Engineer: The target is a bacterial DUF309 domain-containing protein: MHILIPSALQRFVDLFNRAAYWESHEVLERPWRTGRSDFYKGLILYASAWVHVQRGNPRGIAAQLRKAERQLEAFRPAYLGVDVDALLAHAAVALQTVLEHEGAAWHKWEAVLPAPRLELRAERIRGNEAELAEGE

The starting binder is a nanobody: QVQLVESGGGLVQAGGSLRLSCAASGSISRILHMGWYRQAPGKQRELVATLNNVGITDYADSVKGRFTISRDNAKNTVYLQMNSLKPEDTAVYYCRHIILTGSTVNTYWGQGTQVTVSS

In silico complex, binder last:
Amino acid sequence: MHILIPSALQRFVDLFNRAAYWESHEVLERPWRTGRSDFYKGLILYASAWVHVQRGNPRGIAAQLRKAERQLEAFRPAYLGVDVDALLAHAAVALQTVLEHEGAAWHKWEAVLPAPRLELRAERIRGNEAELAEGE
Amino acid sequence: QVQLVESGGGLVQAGGSLRLSCAASGSISRILHMGWYRQAPGKQRELVATLNNVGITDYADSVKGRFTISRDNAKNTVYLQMNSLKPEDTAVYYCRHIILTGSTVNTYWGQGTQVTVSS
Repeated sequence: MHILIPSALQRFVDLFNRAAYWESHEVLERPWRTGRSDFYKGLILYASAWVHVQRGNPRGIAAQLRKAERQLEAFRPAYLGVDVDALLAHAAVALQTVLEHEGAAWHKWEAVLPAPRLELRAERIRGNEAELAEGE
Repeated sequence: QVQLVESGGGLVQAGGSLRLSCAASGSISRILHMGWYRQAPGKQRELVATLNNVGITDYADSVKGRFTISRDNAKNTVYLQMNSLKPEDTAVYYCRHIILTGSTVNTYWGQGTQVTVSS
């Protein structure tokens, strides 16, 4: 059986890693709704946290990071080639940092937090990829 | 294992300048974030200058326009140029790095360097 990484997920990761978080969020919305993917929901929540970083909204950052952590916990250690353990480790540090500094007036919240990066690796593919629509 | 060593602190008169350095050594895979913090006696530690892994910087209002964070990628060293120093800048200054190693993210602190600004 050959399992392909979905094209929407590949495009999401590319946009996300270029800090195009709003666009990455949008790429997954339709696949999430049509496939009812809890994993894509978690990735959408995670990307939305970084949109809040770009908009300078620390309460939104914290709220969306918490939601993403809850949603993605079930997909540890990895799912569809995404290293979920690394994602959630980064999210935890980002959340702690936001809570430590949300009382100060920062002009660029992107500077205060480490920029996230996602990697897709074929050896990390697990789960029911057929639920996620398989491409073009 | 990562070690951070600050240097460049000292005694300076108000209006003067100092340049702090934070040299990172050890098994460094990817530095995600660099920050300078300070702690004055009886005060909480505060972030004063920050630099993320894609080069975006920001500063606390109390130091903006006077302090500049920069890095030398070749030397794994982060700097804090401090100009127009005031007695209120007197503190122990710490550098902090957030470093990715494999799939693990860790936070490292230096030992601190004293900056004293006299009138």

How does it sit on the target?

Analyst: The structures and effects here all come from a structure prediction model, with no binding measurements behind them. Numbering is sequential along each chain. The binder's H33 in CDR1 and T50, N52, N53 and D58 in CDR2 hydrogen-bond to the target's backbone between H107 and A115. Framework residues Y37 and L47 lie against target H101, while I98 and V105 in CDR3 rest on target V93.

Engineer: What does the first step, L32I together with N52R, do?

Analyst: The pair makes the nanobody far less likely to bind, by the model. Originally, L32 rests on target P114, and N52 touches target A111 and hydrogen-bonds to the E110 backbone. The variant cannot be placed reliably. Arginine may be too long for that site, but this step cannot separate the two mutations, and neither is kept.

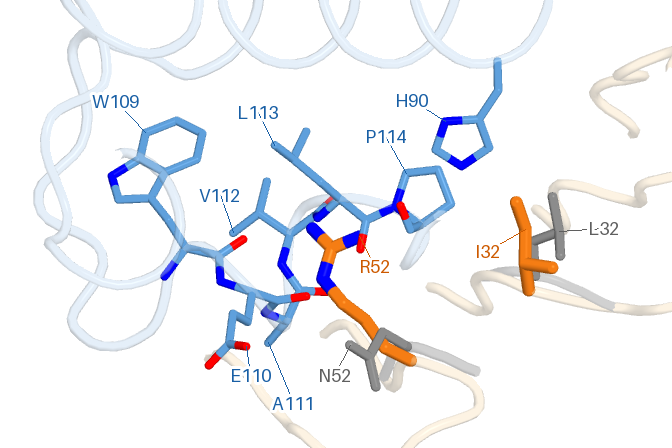
N52R and L32I overlaid on the earlier pose near target H90 and W109 to P114, with old side chains gray, new ones orange and target residues blue. In every panel, a dashed line is a polar contact in that particular model; only those that persist from model to model count as bonds in the text.

Engineer: What about H33D in CDR1?

Analyst: It is expected to reduce affinity sharply. H33 hydrogen-bonds to the backbone of target A111 and V112 and lies against L113 and P114. With aspartate, no dependable pose emerges, perhaps because a negative charge is costly to bury beside backbone carbonyls and nonpolar side chains.

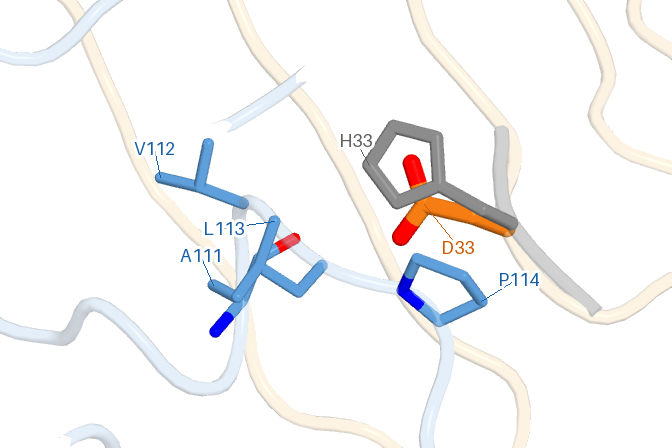
H33D overlaid on the earlier pose, beside target A111 to P114.

Engineer: And D58H in CDR2?

Analyst: Binding becomes much less likely, by the model. D58 nestles against target W106, H107 and K108 and hydrogen-bonds to the backbone of the latter two. The variant has no trustworthy placement. A carboxylate is a good acceptor for backbone NH groups, a role the histidine ring probably cannot fill here.

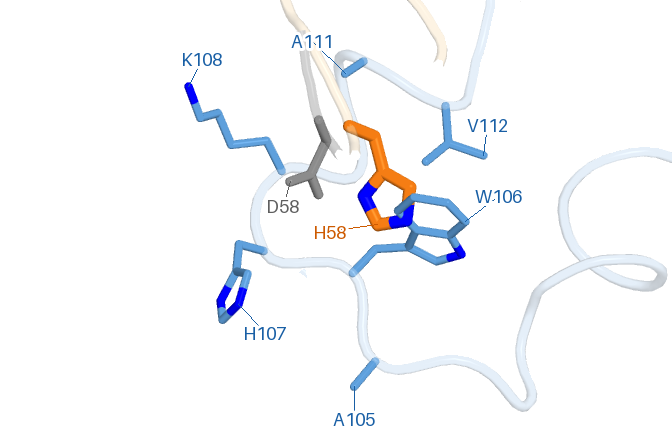
D58H overlaid on the earlier pose, near target W106, H107 and K108.

Engineer: How does D58Q compare?

Analyst: It too is expected to reduce affinity greatly, and again the pose is uncertain. Glutamine can form hydrogen bonds, but it is longer and neutral. Both replacements suggest that this target loop needs aspartate's charge, its short reach, or both. The start remains the working design.

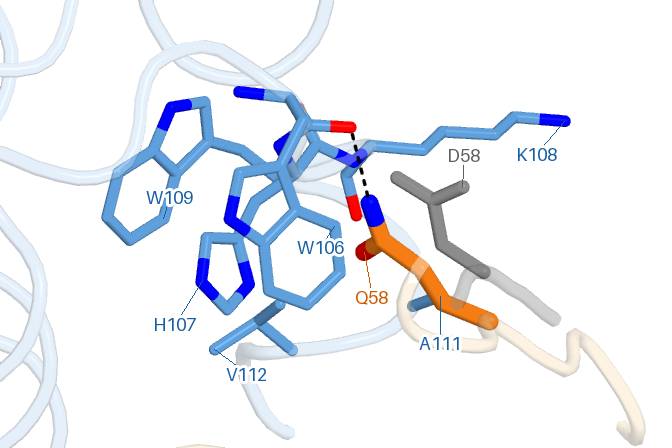
D58Q with target W106 to W109, A111 and V112.

Engineer: What happens with T107I in CDR3?

Analyst: The nanobody is more likely to bind, by the model, and this becomes the working design. Threonine has no consistent partner, whereas isoleucine lies against target V93 and Q96. Elsewhere, binder N53 gains contact with target P114, and binder V105 loses target H90. The larger, nonpolar side chain plausibly covers the helix surface better.

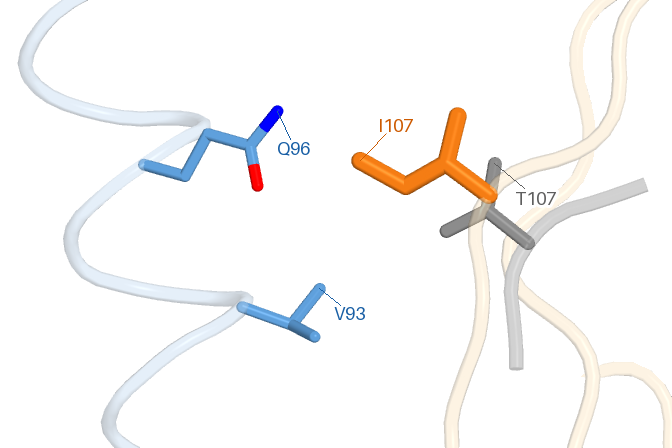
T107I beside target V93 and Q96.

Engineer: On that background, what does V54R do?

Analyst: It is expected to enhance affinity and is carried forward. Valine at this CDR2 position touches target A115. Arginine keeps that contact and adds a hydrogen bond to the backbone of target N17, so its length and polar tip may explain the gain. That comes despite binder R30 lying near the similarly charged target R117, and binder N53 losing target P114.

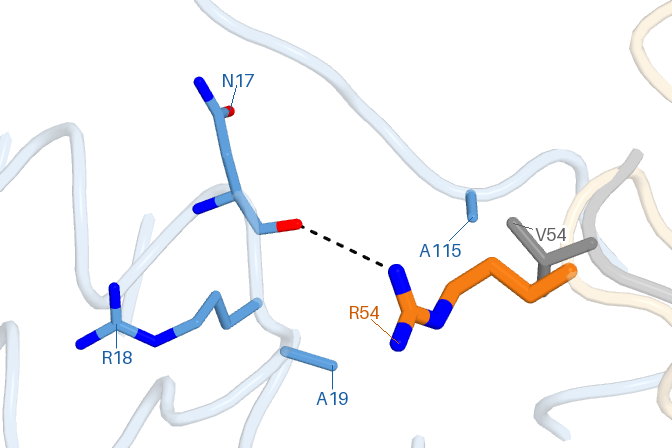
V54R with target N17, R18, A19 and A115.

Engineer: Does T101S in CDR3 change anything?

Analyst: Predicted affinity is about the same, so T101 stays. Neither threonine nor serine makes lasting contact with the target. Hydrogen bonds appear elsewhere, from binder K64 to target H107 and binder R96 to target T97, without an evident benefit.

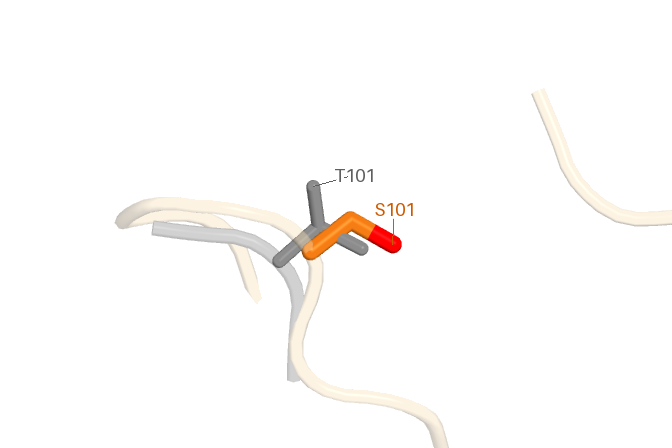
T101S, with no target residue near enough to draw.

Engineer: Back in CDR1, what about H33A?

Analyst: The variant is about as likely to bind, by the model, and is not adopted. Alanine gives up histidine's backbone hydrogen bonds and touches only target P114. New contacts may compensate: binder N52 bonds to the backbone of target L113, while binder L47 and N53 meet target V112 and P114, respectively. This suggests that the trouble with H33D lies more in adding aspartate than in removing histidine.

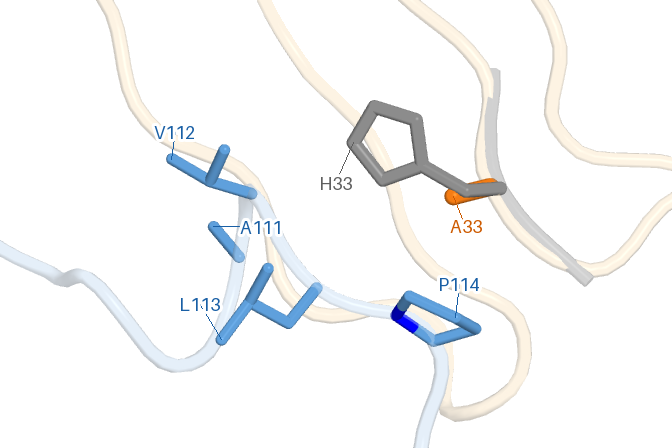
H33A beside target A111 to P114.

Engineer: The next step combines T57I and L100Q. How does it fare?

Analyst: Together they are expected to enhance affinity, and both enter the working design. Position 57 in CDR2 only grazes target K108 and A111, before and after. In CDR3, Q100 brushes target A86, where leucine has no stable contact. Binder R96 also gains a hydrogen bond to target T97, and binder S103 settles against target A86. The benefit may come indirectly from how CDR3 sits, but neither mutation can be credited alone.

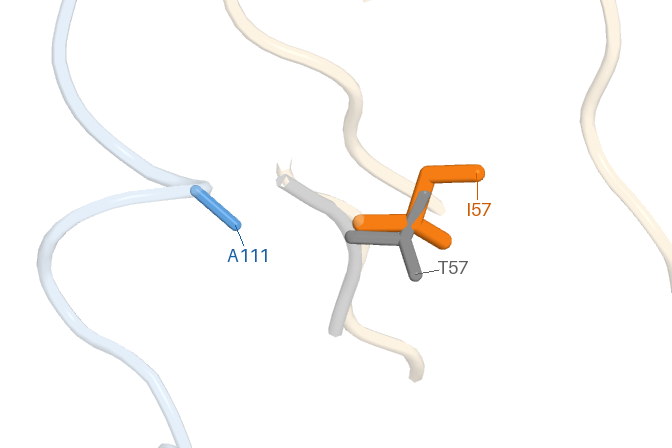
T57I beside target A111.

Engineer: What does L32I do by itself?

Analyst: Expected affinity holds steady, and leucine stays. Either isomer rests on target P114, although hydrogen bonds from binder D61 to target H107 and binder R96 to target T97 drop out. This points to N52R as the likelier cause of the first step's result, though the background now differs.

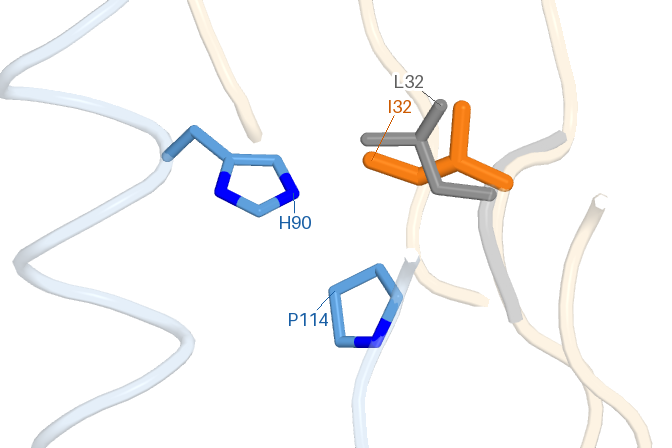
L32I with target H90 and P114.

Engineer: And V105A in CDR3?

Analyst: By the model, binding is about as likely as before, so valine remains. It touches target A89, H90 and V93, and alanine retains A89 and V93. Added contacts of binder L47 with target V112 and binder I107 with target Q96 may offset the smaller side chain.

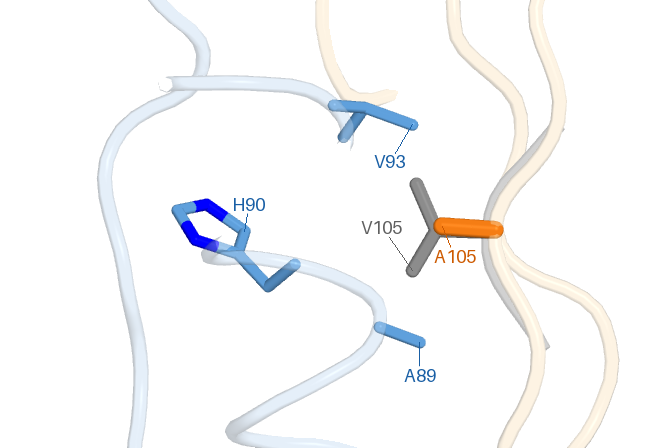
V105A against target A89, H90 and V93.

Engineer: How does H33Y turn out?

Analyst: It is expected to reduce affinity and is set aside. Tyrosine touches only target V112, losing histidine's backbone hydrogen bonds and its contacts with L113 and P114. Binder T50 also loses its packing against target A111 and V112, and binder L47 leaves target H101, despite gains at binder N52 and I107. Since alanine is tolerated without those bonds, the likelier problem is a large ring disturbing its neighbours.

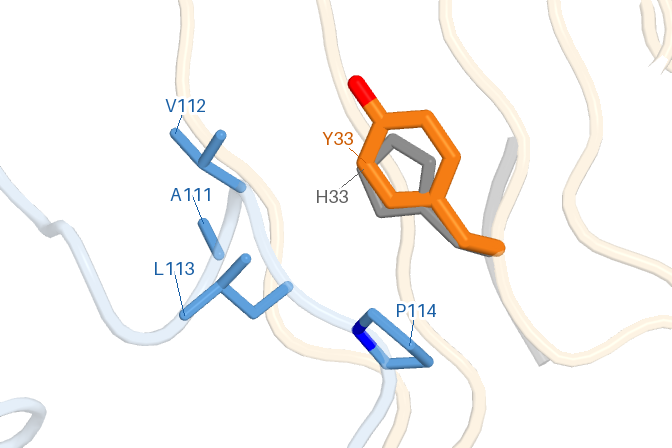
H33Y beside target A111 to P114.

Engineer: What about I56L in CDR2?

Analyst: There is little change in predicted affinity, and isoleucine is retained. Leucine keeps the contacts with target E110 and A111 but loses K108, while binder N52 gains a bond to the backbone of target L113. Either nonpolar shape seems adequate.

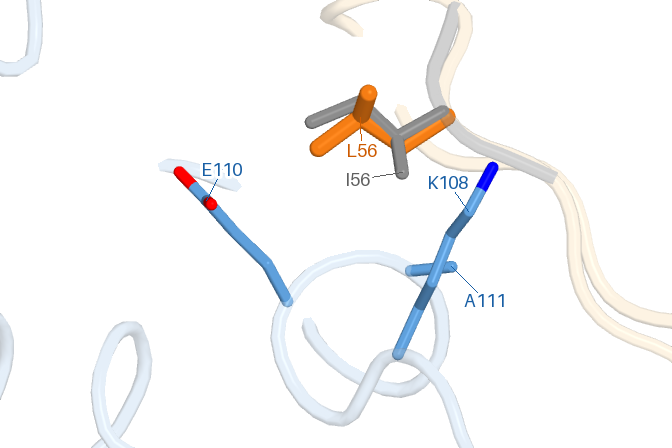
I56L with target K108, E110 and A111.

Engineer: And N52F, in the same loop?

Analyst: That leaves the nanobody far less likely to bind, by the model, so N52 stays. The bond to the target's E110 backbone is gone, and the binder adopts another pose, with phenylalanine against target T97, H101, W106 and V112. The original site probably cannot hold a bulky side chain, which would also fit the variant containing N52R.

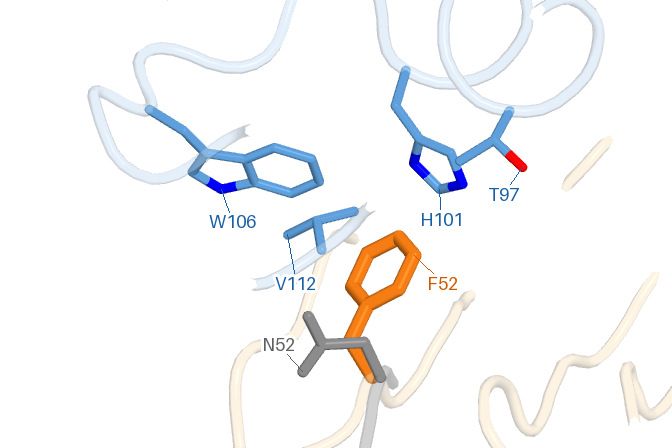
N52F with the old binder overlaid on the new pose, near target T97, H101, W106 and V112.

Engineer: What does Q100A do?

Analyst: Affinity is expected to stay much the same, and the working design keeps Q100. Alanine loses the faint contact with target A86. The bond from binder R96 to target T97 also goes, as does the close approach of binder R30 to target R117. Glutamine itself therefore seems unnecessary for the earlier paired gain, which could reflect T57I, the removal of leucine, or both.

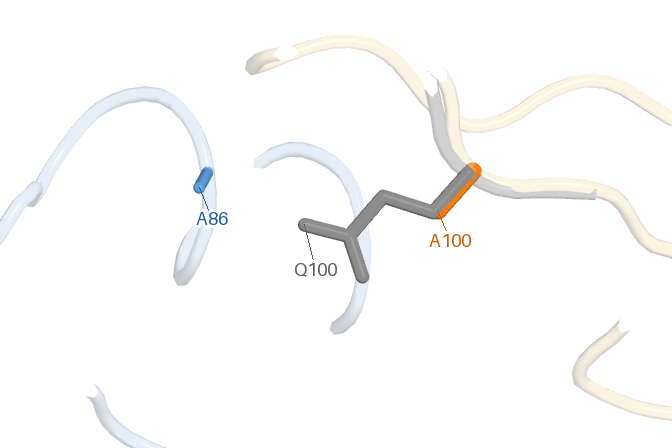
Q100A near target A86.

Engineer: How about I57W?

Analyst: The model makes binding neither clearly more nor less likely, so I57 stays. Where isoleucine only skims target K108 and A111, tryptophan lies against K108 and hydrogen-bonds to it through the binder's backbone. Binder I56 loses its own contact with that lysine, so one contact may simply replace another.

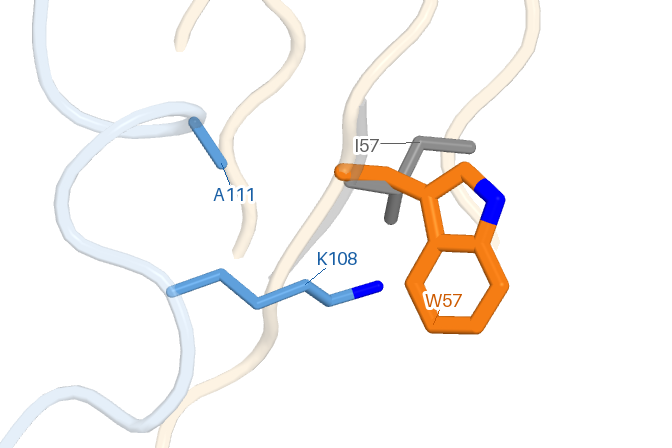
I57W with target K108 and A111.

Engineer: Which design ranks highest overall?

Analyst: The one carrying V54R, T57I, L100Q and T107I, which is far more likely to bind than the start, by the model. Its sequence is: QVQLVESGGGLVQAGGSLRLSCAASGSISRILHMGWYRQAPGKQRELVATLNNRGIIDYADSVKGRFTISRDNAKNTVYLQMNSLKPEDTAVYYCRHIIQTGSTVNIYWGQGTQVTVSS

Its interface is confidently predicted and includes salt bridges from binder R30 to target E119 and binder R96 to target E100. Binder R54 still touches target A115 and binder I107 target V93, but their respective contacts with N17 and Q96 are absent, making those less certain explanations.

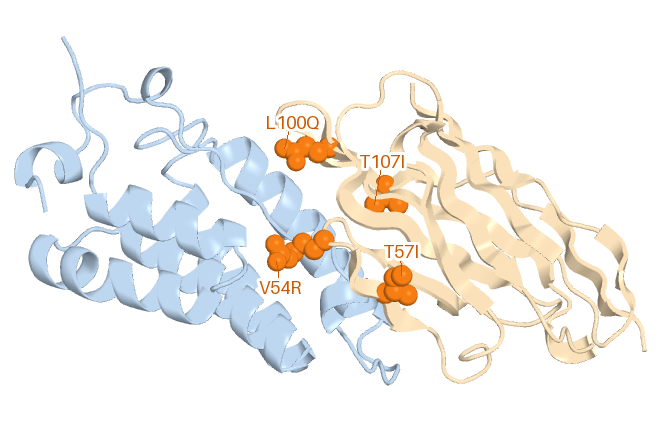
The whole final complex, with the target pale blue, the binder pale orange and side chains that differ from the start as orange spheres.

Engineer: So what does this target want from a binder?

Analyst: The predictions favor compact polar side chains that hydrogen-bond to the target's backbone from H107 to A115, above all the binder's D58 and N52. T50 and N53 join that network, though no step varies them. Binder position 33 accepts histidine or alanine.

Around this core, they favor nonpolar contacts: leucine or isoleucine at binder positions 32 and 56, valine or alanine at 105, and isoleucine at 107 against target V93. In the binder, arginine is preferred to valine at 54, and T57I with L100Q helps as a pair, although positions 57, 100 and 101 each tolerate another residue. The changes to avoid are bulk at 52, aspartate or tyrosine at 33, and histidine or glutamine in place of D58.